# Fitting a nanobody to a putative phage-related DNA-binding protein

The surface this nanobody covers is a stretch of helix, the loop that follows it, and neighbouring strand and loop residues. It mixes hydrophobic side chains, charged groups and exposed backbone. It belongs to the target, a putative phage-related DNA-binding protein from Burkholderiaceae.

Target sequence: MHRHVDTLPEVGHSRWRQIAPFVGVCRETWRKLCLSGRAPQPIQLSPRCTVWKNTEIHRYLSDPLRYRDG

Starting nanobody (VHH): QVQLQESGGGLVQAGGSLRLSCTTSGFTSSRFIDSWFRQAPGEEREFVGAINWSGVMSDYADSVEGRFTISRDNAKNTFYLQMNSLKTEDTAVYYCARIDLGGRGYTSDKEYDVWGQGTQVTVSS

The predicted pose of the binder on its target:
Amino acid sequence: MHRHVDTLPEVGHSRWRQIAPFVGVCRETWRKLCLSGRAPQPIQLSPRCTVWKNTEIHRYLSDPLRYRDG
Amino acid sequence: QVQLQESGGGLVQAGGSLRLSCTTSGFTSSRFIDSWFRQAPGEEREFVGAINWSGVMSDYADSVEGRFTISRDNAKNTFYLQMNSLKTEDTAVYYCARIDLGGRGYTSDKEYDVWGQGTQVTVSS
């Protein structure tokens, strides 16, 4: 099975449910990685709409252990 | 140089509520984590909770989850700790602290270089 970025959109934004199949961690672990800067920072589009920029998700997936926000 | 100042500490009865504020000044960092720590006499400083610069993400120590809430008002350069359902074991000096974003562990007080002076919270039975 490919763990390739070509099954996640290259542009735009994705919500957690769209990201979850690709990152291999539970939602709580993802939150903590994001908060620390070891995964992409979320963008709050509205009070109940949190998204991540797809270019940053692909950057993370390229090398999860070395990813740093910024 | 950034400076942090806590306020809002005091004496409160168990089961009560209190809100702490941390006002920041003199800084230019664009991406950071703001945190609350606390220290009871004779104990090590312990993580209470953290919030990122935008306010979108937060995390809490297990001992306070569900009772404490961190929020921020970037227009006032201030972040808050709302403490509800207070217990006598919450008695401590509370500190605010800031760390620049960089993948460092935000639960370790040893990672933080910028600290407030602390504010006393006393919870009486």

All structures and binding changes described here are a model's predictions, not experimental observations. Residues are numbered sequentially along each chain, not by an antibody scheme. Each mutant carries one or more swaps and is compared with the parent sequence, meaning the best design up to that point.

## CDR2 and CDR3 along the target helix and its flanks

The first mutant is p.Ser58Tyr + p.Asp59His + p.Tyr106His. In the binder's CDR2, the Ser58 backbone hydrogen-bonds to target Arg31, and Asp59 forms a salt bridge with that arginine while lying near the like-charged target Glu28. In CDR3, Tyr106 rests against target Leu35 and Ser36.

This variant is predicted to bind worse and is dropped. The model cannot place it reliably. Losing the salt bridge may contribute, but the three swaps cannot be judged separately.

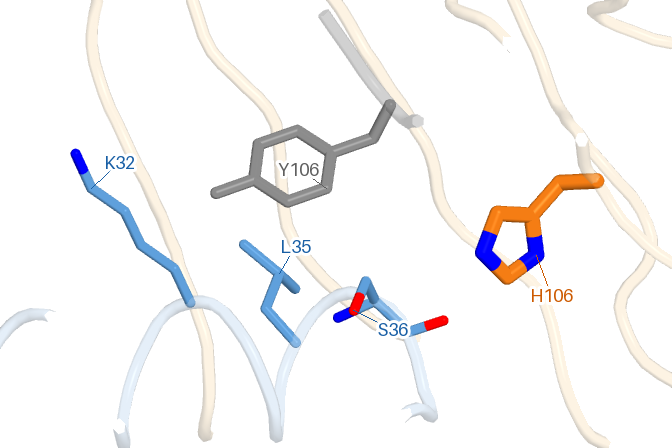
The p.Tyr106His swap, overlaid on the parent's pose, with the old side chain gray, the new one orange, and target Lys32, Leu35 and Ser36 blue. In every panel, a dashed line is a polar contact in that particular model; some don't hold up in repeat predictions, and the text doesn't count them.

The swap p.Gly103Lys alters a CDR3 glycine whose backbone hydrogen-bonds to target Arg38 and to the backbone of target Ser36. Predicted affinity is lower than for the parent sequence, which stays. No dependable pose emerges, though a long, positive side chain could be hard to fit so close to the target's backbone and an arginine.

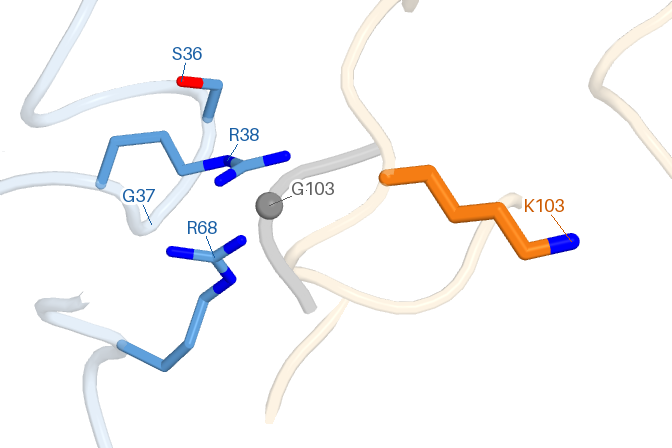
The p.Gly103Lys swap beside target Ser36, Gly37, Arg38 and Arg68.

With p.Ser58Gln, the serine whose backbone binds target Arg31 changes alone. The swap is binding-neutral in the model and is not kept. Gln58 makes the same backbone hydrogen bond, which probably explains why exchanging these side chains matters little.

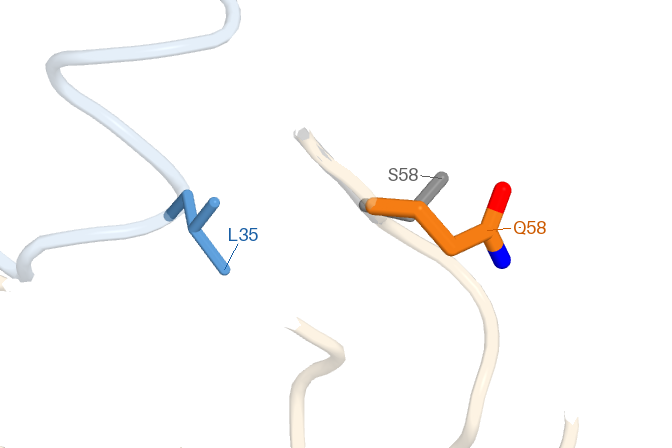
The p.Ser58Gln swap near target Leu35.

In CDR3, p.Gly102Gln replaces a glycine that only grazes target Ser36 and Arg68. Think of it as a neutral swap for predicted binding, leaving the parent sequence unchanged. The mutant's placement is uncertain, so contacts cannot explain the tolerance.

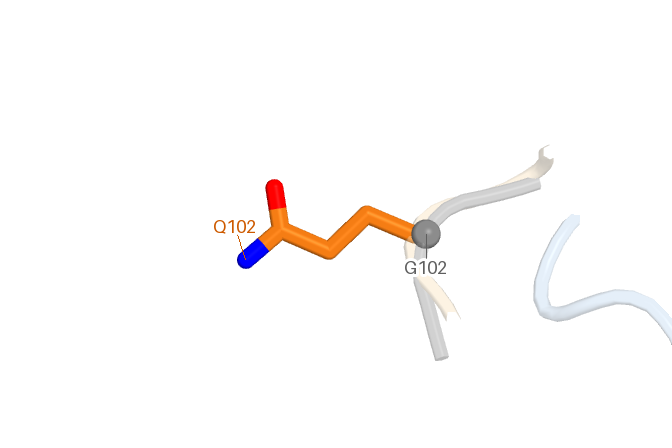
The p.Gly102Gln swap, with no target residue near enough to draw.

The swap p.Val56Ala trims a CDR2 side chain that lies against target Pro42 and Gln44. The variant is expected to bind worse, so valine stays. There is no reliable pose, but alanine is plausibly too short to cover the proline ring as valine does.

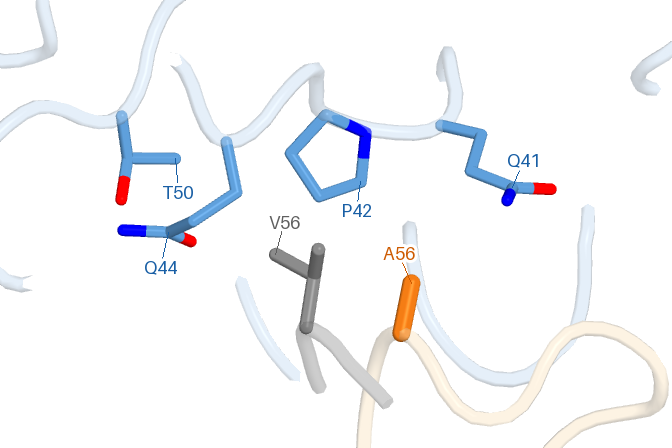
The p.Val56Ala swap with target Gln41, Pro42, Gln44 and Thr50.

Next, p.Trp53Leu + p.Ser58Glu + p.Asp59Trp changes the CDR2 tryptophan that leans on target Gln41, along with the residues that engage target Arg31. Computed affinity is lower, and the mutant is set aside without a trustworthy pose. Tryptophan cannot reproduce the Asp59 salt bridge, although any of the swaps could be responsible.

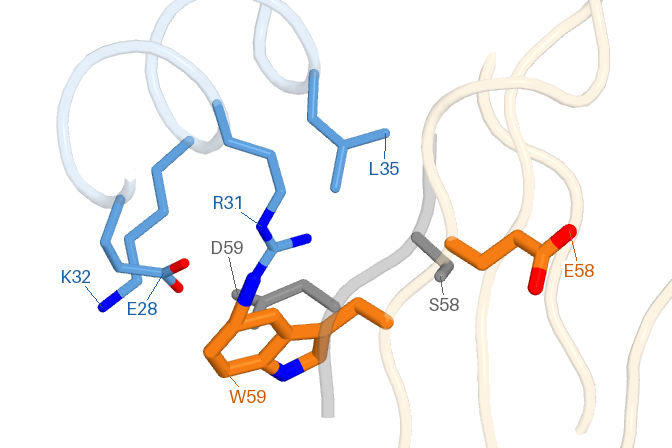
The p.Ser58Glu + p.Asp59Trp swaps with target Glu28, Arg31, Lys32 and Leu35.

## CDR1 and CDR2 around target Leu35, Gln41 and Pro42

The swap p.Ser54Asn changes a CDR2 residue that has no lasting contact with the target. It is a predicted gain for binding and enters the parent sequence.

Asn54 makes no steady contact either. Nearby, binder Asn52 gives up its hydrogen bond to target Gln41 and settles against target Leu35. The loop may have adjusted its shape, but the contacts do not clearly account for the gain.

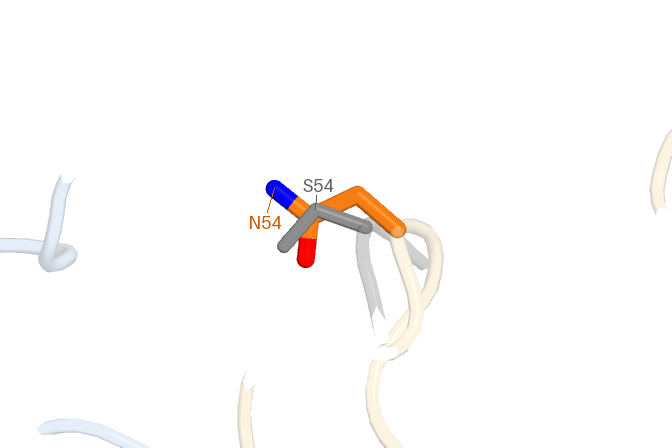
The p.Ser54Asn swap, with no target residue within drawing range.

In CDR1, p.Ile33Thr replaces an isoleucine that sits against target Leu35. Think of this as a large upgrade to predicted binding, and it is carried forward.

Thr33 hydrogen-bonds to the backbone of target Leu35. Threonine is branched like isoleucine but smaller, and its hydroxyl can meet a polar backbone group, which probably lets the binder seat more snugly. Elsewhere, binder Trp53 gains a hydrogen bond to target Gln41, binder Asn54 bonds to the backbone of target Pro42, and binder Met57 reaches target Trp52. Binder Asp59 is no longer close to target Glu28, while binder Leu101 loses its packing against target Ser36.

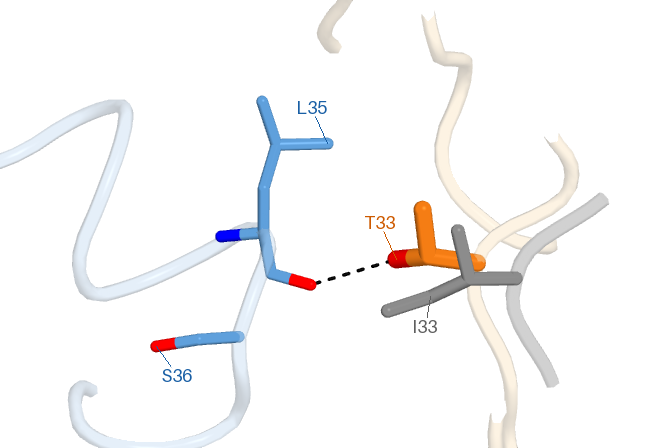
The p.Ile33Thr swap next to target Leu35 and Ser36.

The mutant p.Phe32Tyr + p.Asn52Leu + p.Asp109Pro has a swap in each CDR. Binder Phe32 and Asp109 have no steady target partner, and Asn52 now only brushes target Leu35, Gln41 and Pro42. The variant is predicted to bind better, and all three swaps join the parent sequence.

Leu52 nestles against the residues that asparagine brushed, while Tyr32 and Pro109 make no lasting contact. Binder Leu101 regains target Ser36, and binder Trp53 stops packing against target Gln41 but keeps its hydrogen bond. Better hydrophobic filling at position 52 is a plausible reason, though this mutant alone cannot assign the credit.

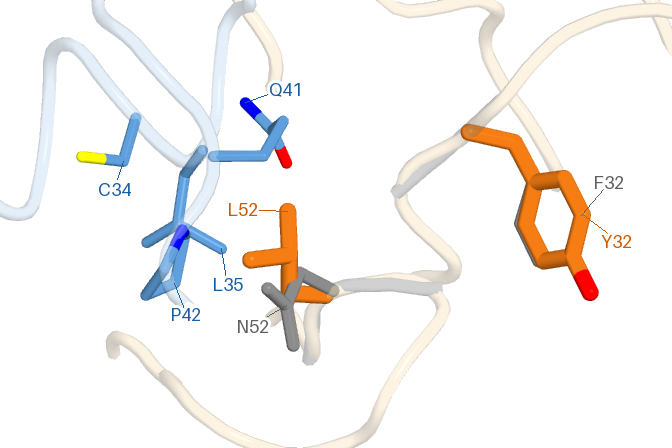
The p.Phe32Tyr + p.Asn52Leu swaps with target Cys34, Leu35, Gln41 and Pro42.

## From target Arg31 to the end of the helix

The swap p.Asp59Asn removes the charge from the CDR2 residue that forms a salt bridge with target Arg31. Predicted affinity is far lower than for the parent sequence, so aspartate stays.

Asn59 holds no steady contact, the binder shifts on the target, and its Met57 comes away from target Leu35. Because asparagine and aspartate are nearly the same shape, the negative charge is probably what counts here.

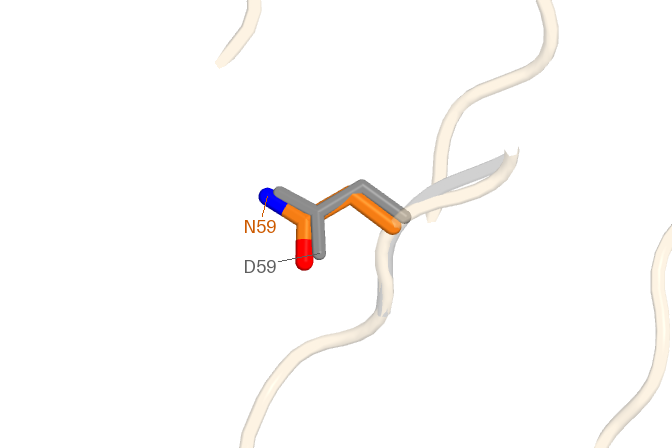
The p.Asp59Asn swap, with the parent overlaid on the new pose and no target residue close enough to show.

With p.Thr33Met, the CDR1 residue that hydrogen-bonds to the backbone of target Leu35 changes again. This is a large loss for modelled binding and is discarded. No convincing pose is found. Like isoleucine, methionine is bulkier than threonine and lacks a hydroxyl, suggesting that the site prefers a small hydrogen-bonding residue.

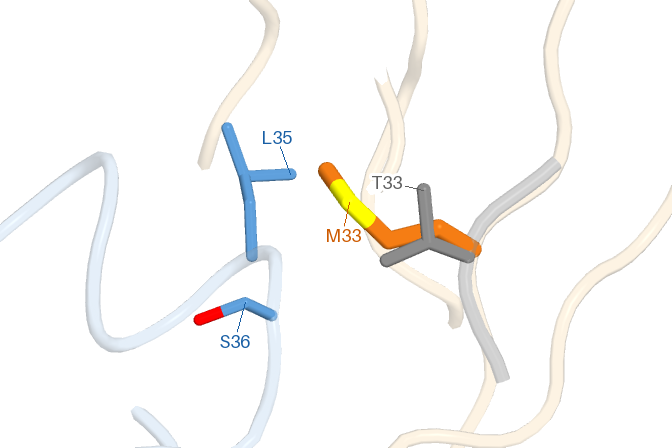
The p.Thr33Met swap, overlaid on the parent's pose, with target Leu35 and Ser36.

The swap p.Leu52Asn restores the original CDR2 residue where leucine lies against target Leu35, Gln41 and Pro42. Think of it as a downgrade to predicted binding, so leucine is retained.

Asn52 makes only glancing contact with those residues. Binder Trp53 again leans on target Gln41, and binder Leu101 loses target Ser36. This single reversal supports a real role for Leu52 in the earlier triple swap, probably through nonpolar packing, while leaving the roles of Tyr32 and Pro109 open.

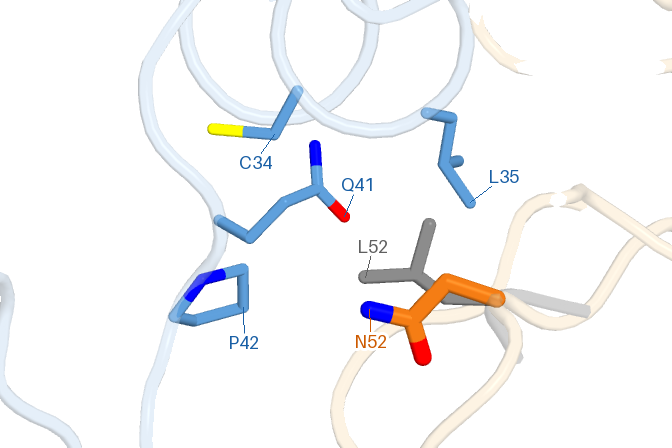
The p.Leu52Asn swap among target Cys34, Leu35, Gln41 and Pro42.

The swap p.Leu52Phe offers an aromatic ring to the same patch of target Leu35, Gln41 and Pro42. The variant is expected to bind far worse and is not kept. The model finds no settled pose. Hydrophobicity alone seems insufficient, and the rigid ring may be too large for the space.

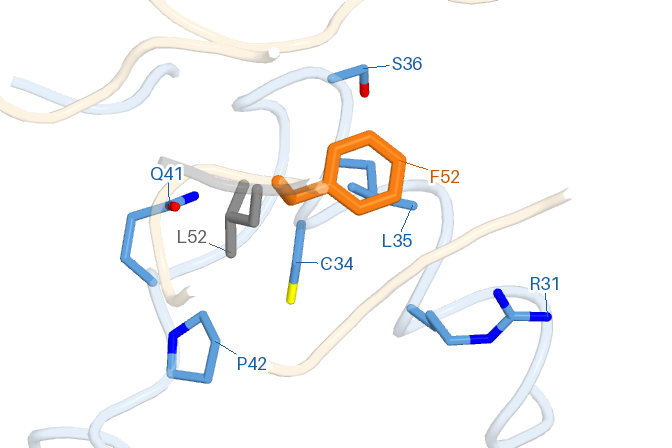
The p.Leu52Phe swap, overlaid on the parent's pose, with target residues including Cys34, Leu35, Gln41 and Pro42.

## CDR3 beside target Ser36 and Arg38

The swap p.Gly103Asn returns to the glycine whose backbone bonds to target Ser36 and Arg38. Computed affinity is lower, and the parent sequence stands.

Asn103 has no steady target contact. Binder Gly102 takes over the backbone bond to target Ser36 but loses its own to target Arg68. Since lysine also lowers predicted binding here, the loop may depend on the close approach or backbone angles that glycine allows.

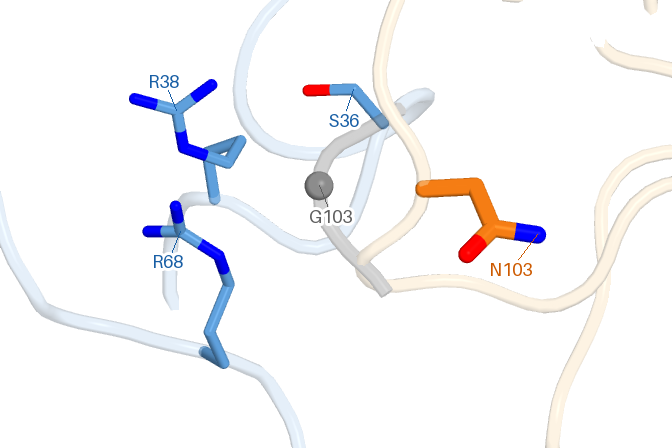
The p.Gly103Asn swap with target Ser36, Arg38 and Arg68.

The mutant p.Ile51Val + p.Gly103Leu + p.Tyr106Leu changes that glycine together with CDR2 Ile51, which skims target Leu35, and CDR3 Tyr106, which now covers target Lys32, Leu35 and Ser36. The combination is a large predicted loss for binding and is dropped. Its pose is unresolved. Losing glycine probably hurts again, and leucine may cover less of the helix than tyrosine, but their shares are unknown.

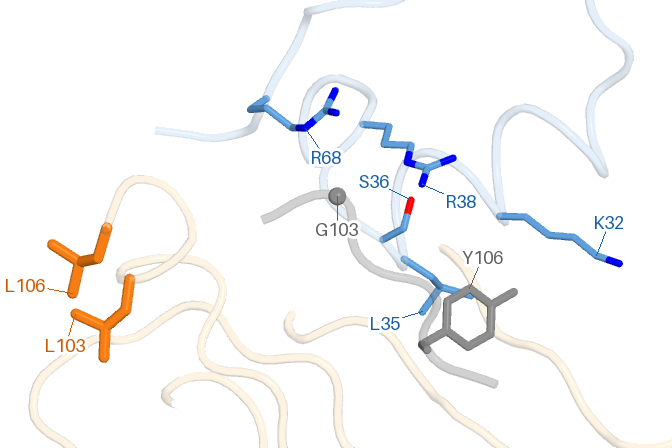
The p.Gly103Leu + p.Tyr106Leu swaps, overlaid on the parent's pose, with target Lys32, Leu35, Ser36, Arg38 and Arg68.

## The patch formed by target Cys34, Leu35 and Pro42

In CDR2, p.Met57Asp replaces a methionine that touches target Arg31, Cys34, Leu35, Pro42 and Trp52. Think of it as a severe downgrade to predicted binding, so methionine stays. The mutant cannot be placed with confidence. Despite the nearby arginine, a short, charged side chain is probably costly to bury against this largely nonpolar surface.

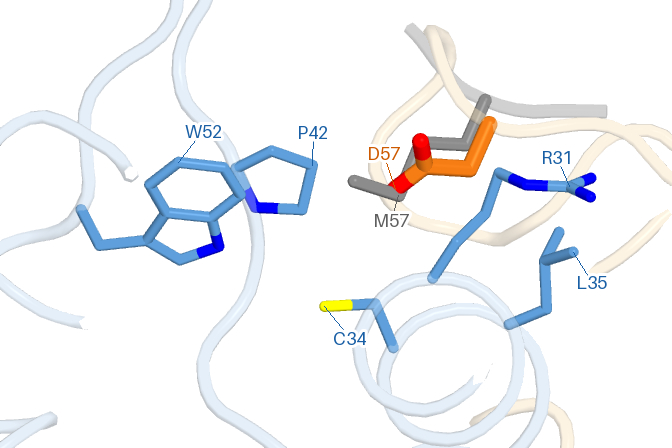
The p.Met57Asp swap, overlaid on the parent's pose, with target Arg31, Cys34, Leu35, Pro42 and Trp52.

The mutant p.Thr33Ile + p.Leu52Asn + p.Pro109Asp restores three starting residues. In the parent sequence, Thr33 bonds to the backbone of target Leu35, Leu52 contacts target Leu35, Gln41 and Pro42, and Pro109 has no steady partner. The variant is predicted to bind far worse and is set aside.

Ile33 packs against target Leu35 without the hydrogen bond, Asn52 merely grazes target Leu35 and Gln41, and Asp109 finds no lasting contact. Binder Trp53 trades its hydrogen bond to target Gln41 for packing, binder Asn54 loses its bond to target Pro42, and binder Met57 leaves target Trp52. Contacts that arrive with Thr33 thus vanish again, suggesting that it helps position CDR2.

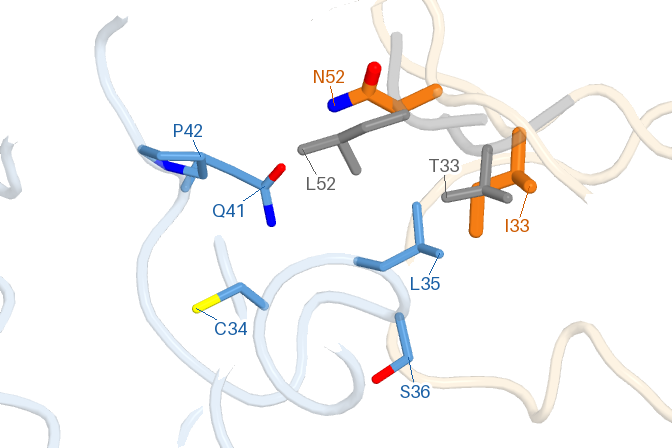
The p.Thr33Ile + p.Leu52Asn swaps with target Cys34, Leu35, Ser36, Gln41 and Pro42.

The swap p.Leu52Trp puts a double ring where the binder's leucine meets target Leu35, Gln41 and Pro42. Predicted affinity is far lower, and leucine remains. As with phenylalanine, no reliable pose appears, which fits the idea of a site with limited room.

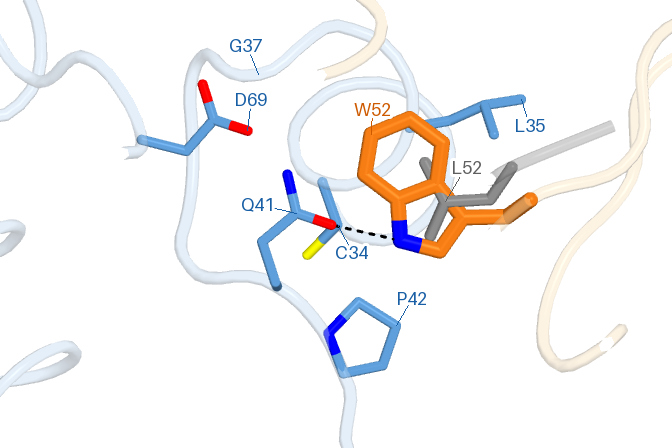
The p.Leu52Trp swap with target Cys34, Leu35, Gly37, Gln41, Pro42 and Asp69.

## The interface as a whole

The best design overall is p.Phe32Tyr + p.Ile33Thr + p.Asn52Leu + p.Ser54Asn + p.Asp109Pro. It is predicted to bind far better than the starting nanobody, and its interface is modelled with confidence.

Final sequence: QVQLQESGGGLVQAGGSLRLSCTTSGFTSSRYTDSWFRQAPGEEREFVGAILWNGVMSDYADSVEGRFTISRDNAKNTFYLQMNSLKTEDTAVYYCARIDLGGRGYTSPKEYDVWGQGTQVTVSS

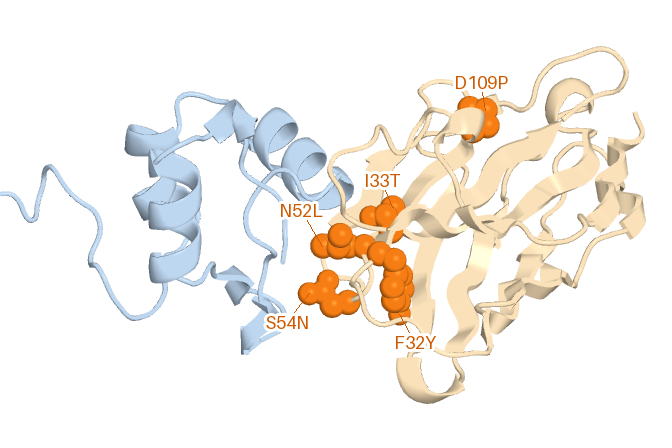
The final complex, with the target pale blue, the binder pale orange, and side chains that differ from the start as orange spheres.

The predictions favor a binder that surrounds target Leu35 and Pro42 with well-sized nonpolar side chains: leucine at binder position 52, valine at 56 and methionine at 57. Around these, they favor a small hydroxyl-bearing residue at 33 for the target Leu35 backbone, asparagine at 54 by the target Pro42 backbone, a negative charge at 59 for target Arg31, and glycine at 103 beside target Ser36 and Arg38.

Binder Arg31 pairs with target Asp69, and binder Trp53, Leu101 and Tyr106 also line the interface, though none is tested alone. Glutamine appears tolerated at 58 and 102 in the starting design. The predictions argue against aromatic rings or asparagine at 52, larger nonpolar residues at 33, trimming 56, placing aspartate at 57, neutralizing 59, and adding a side chain at 103.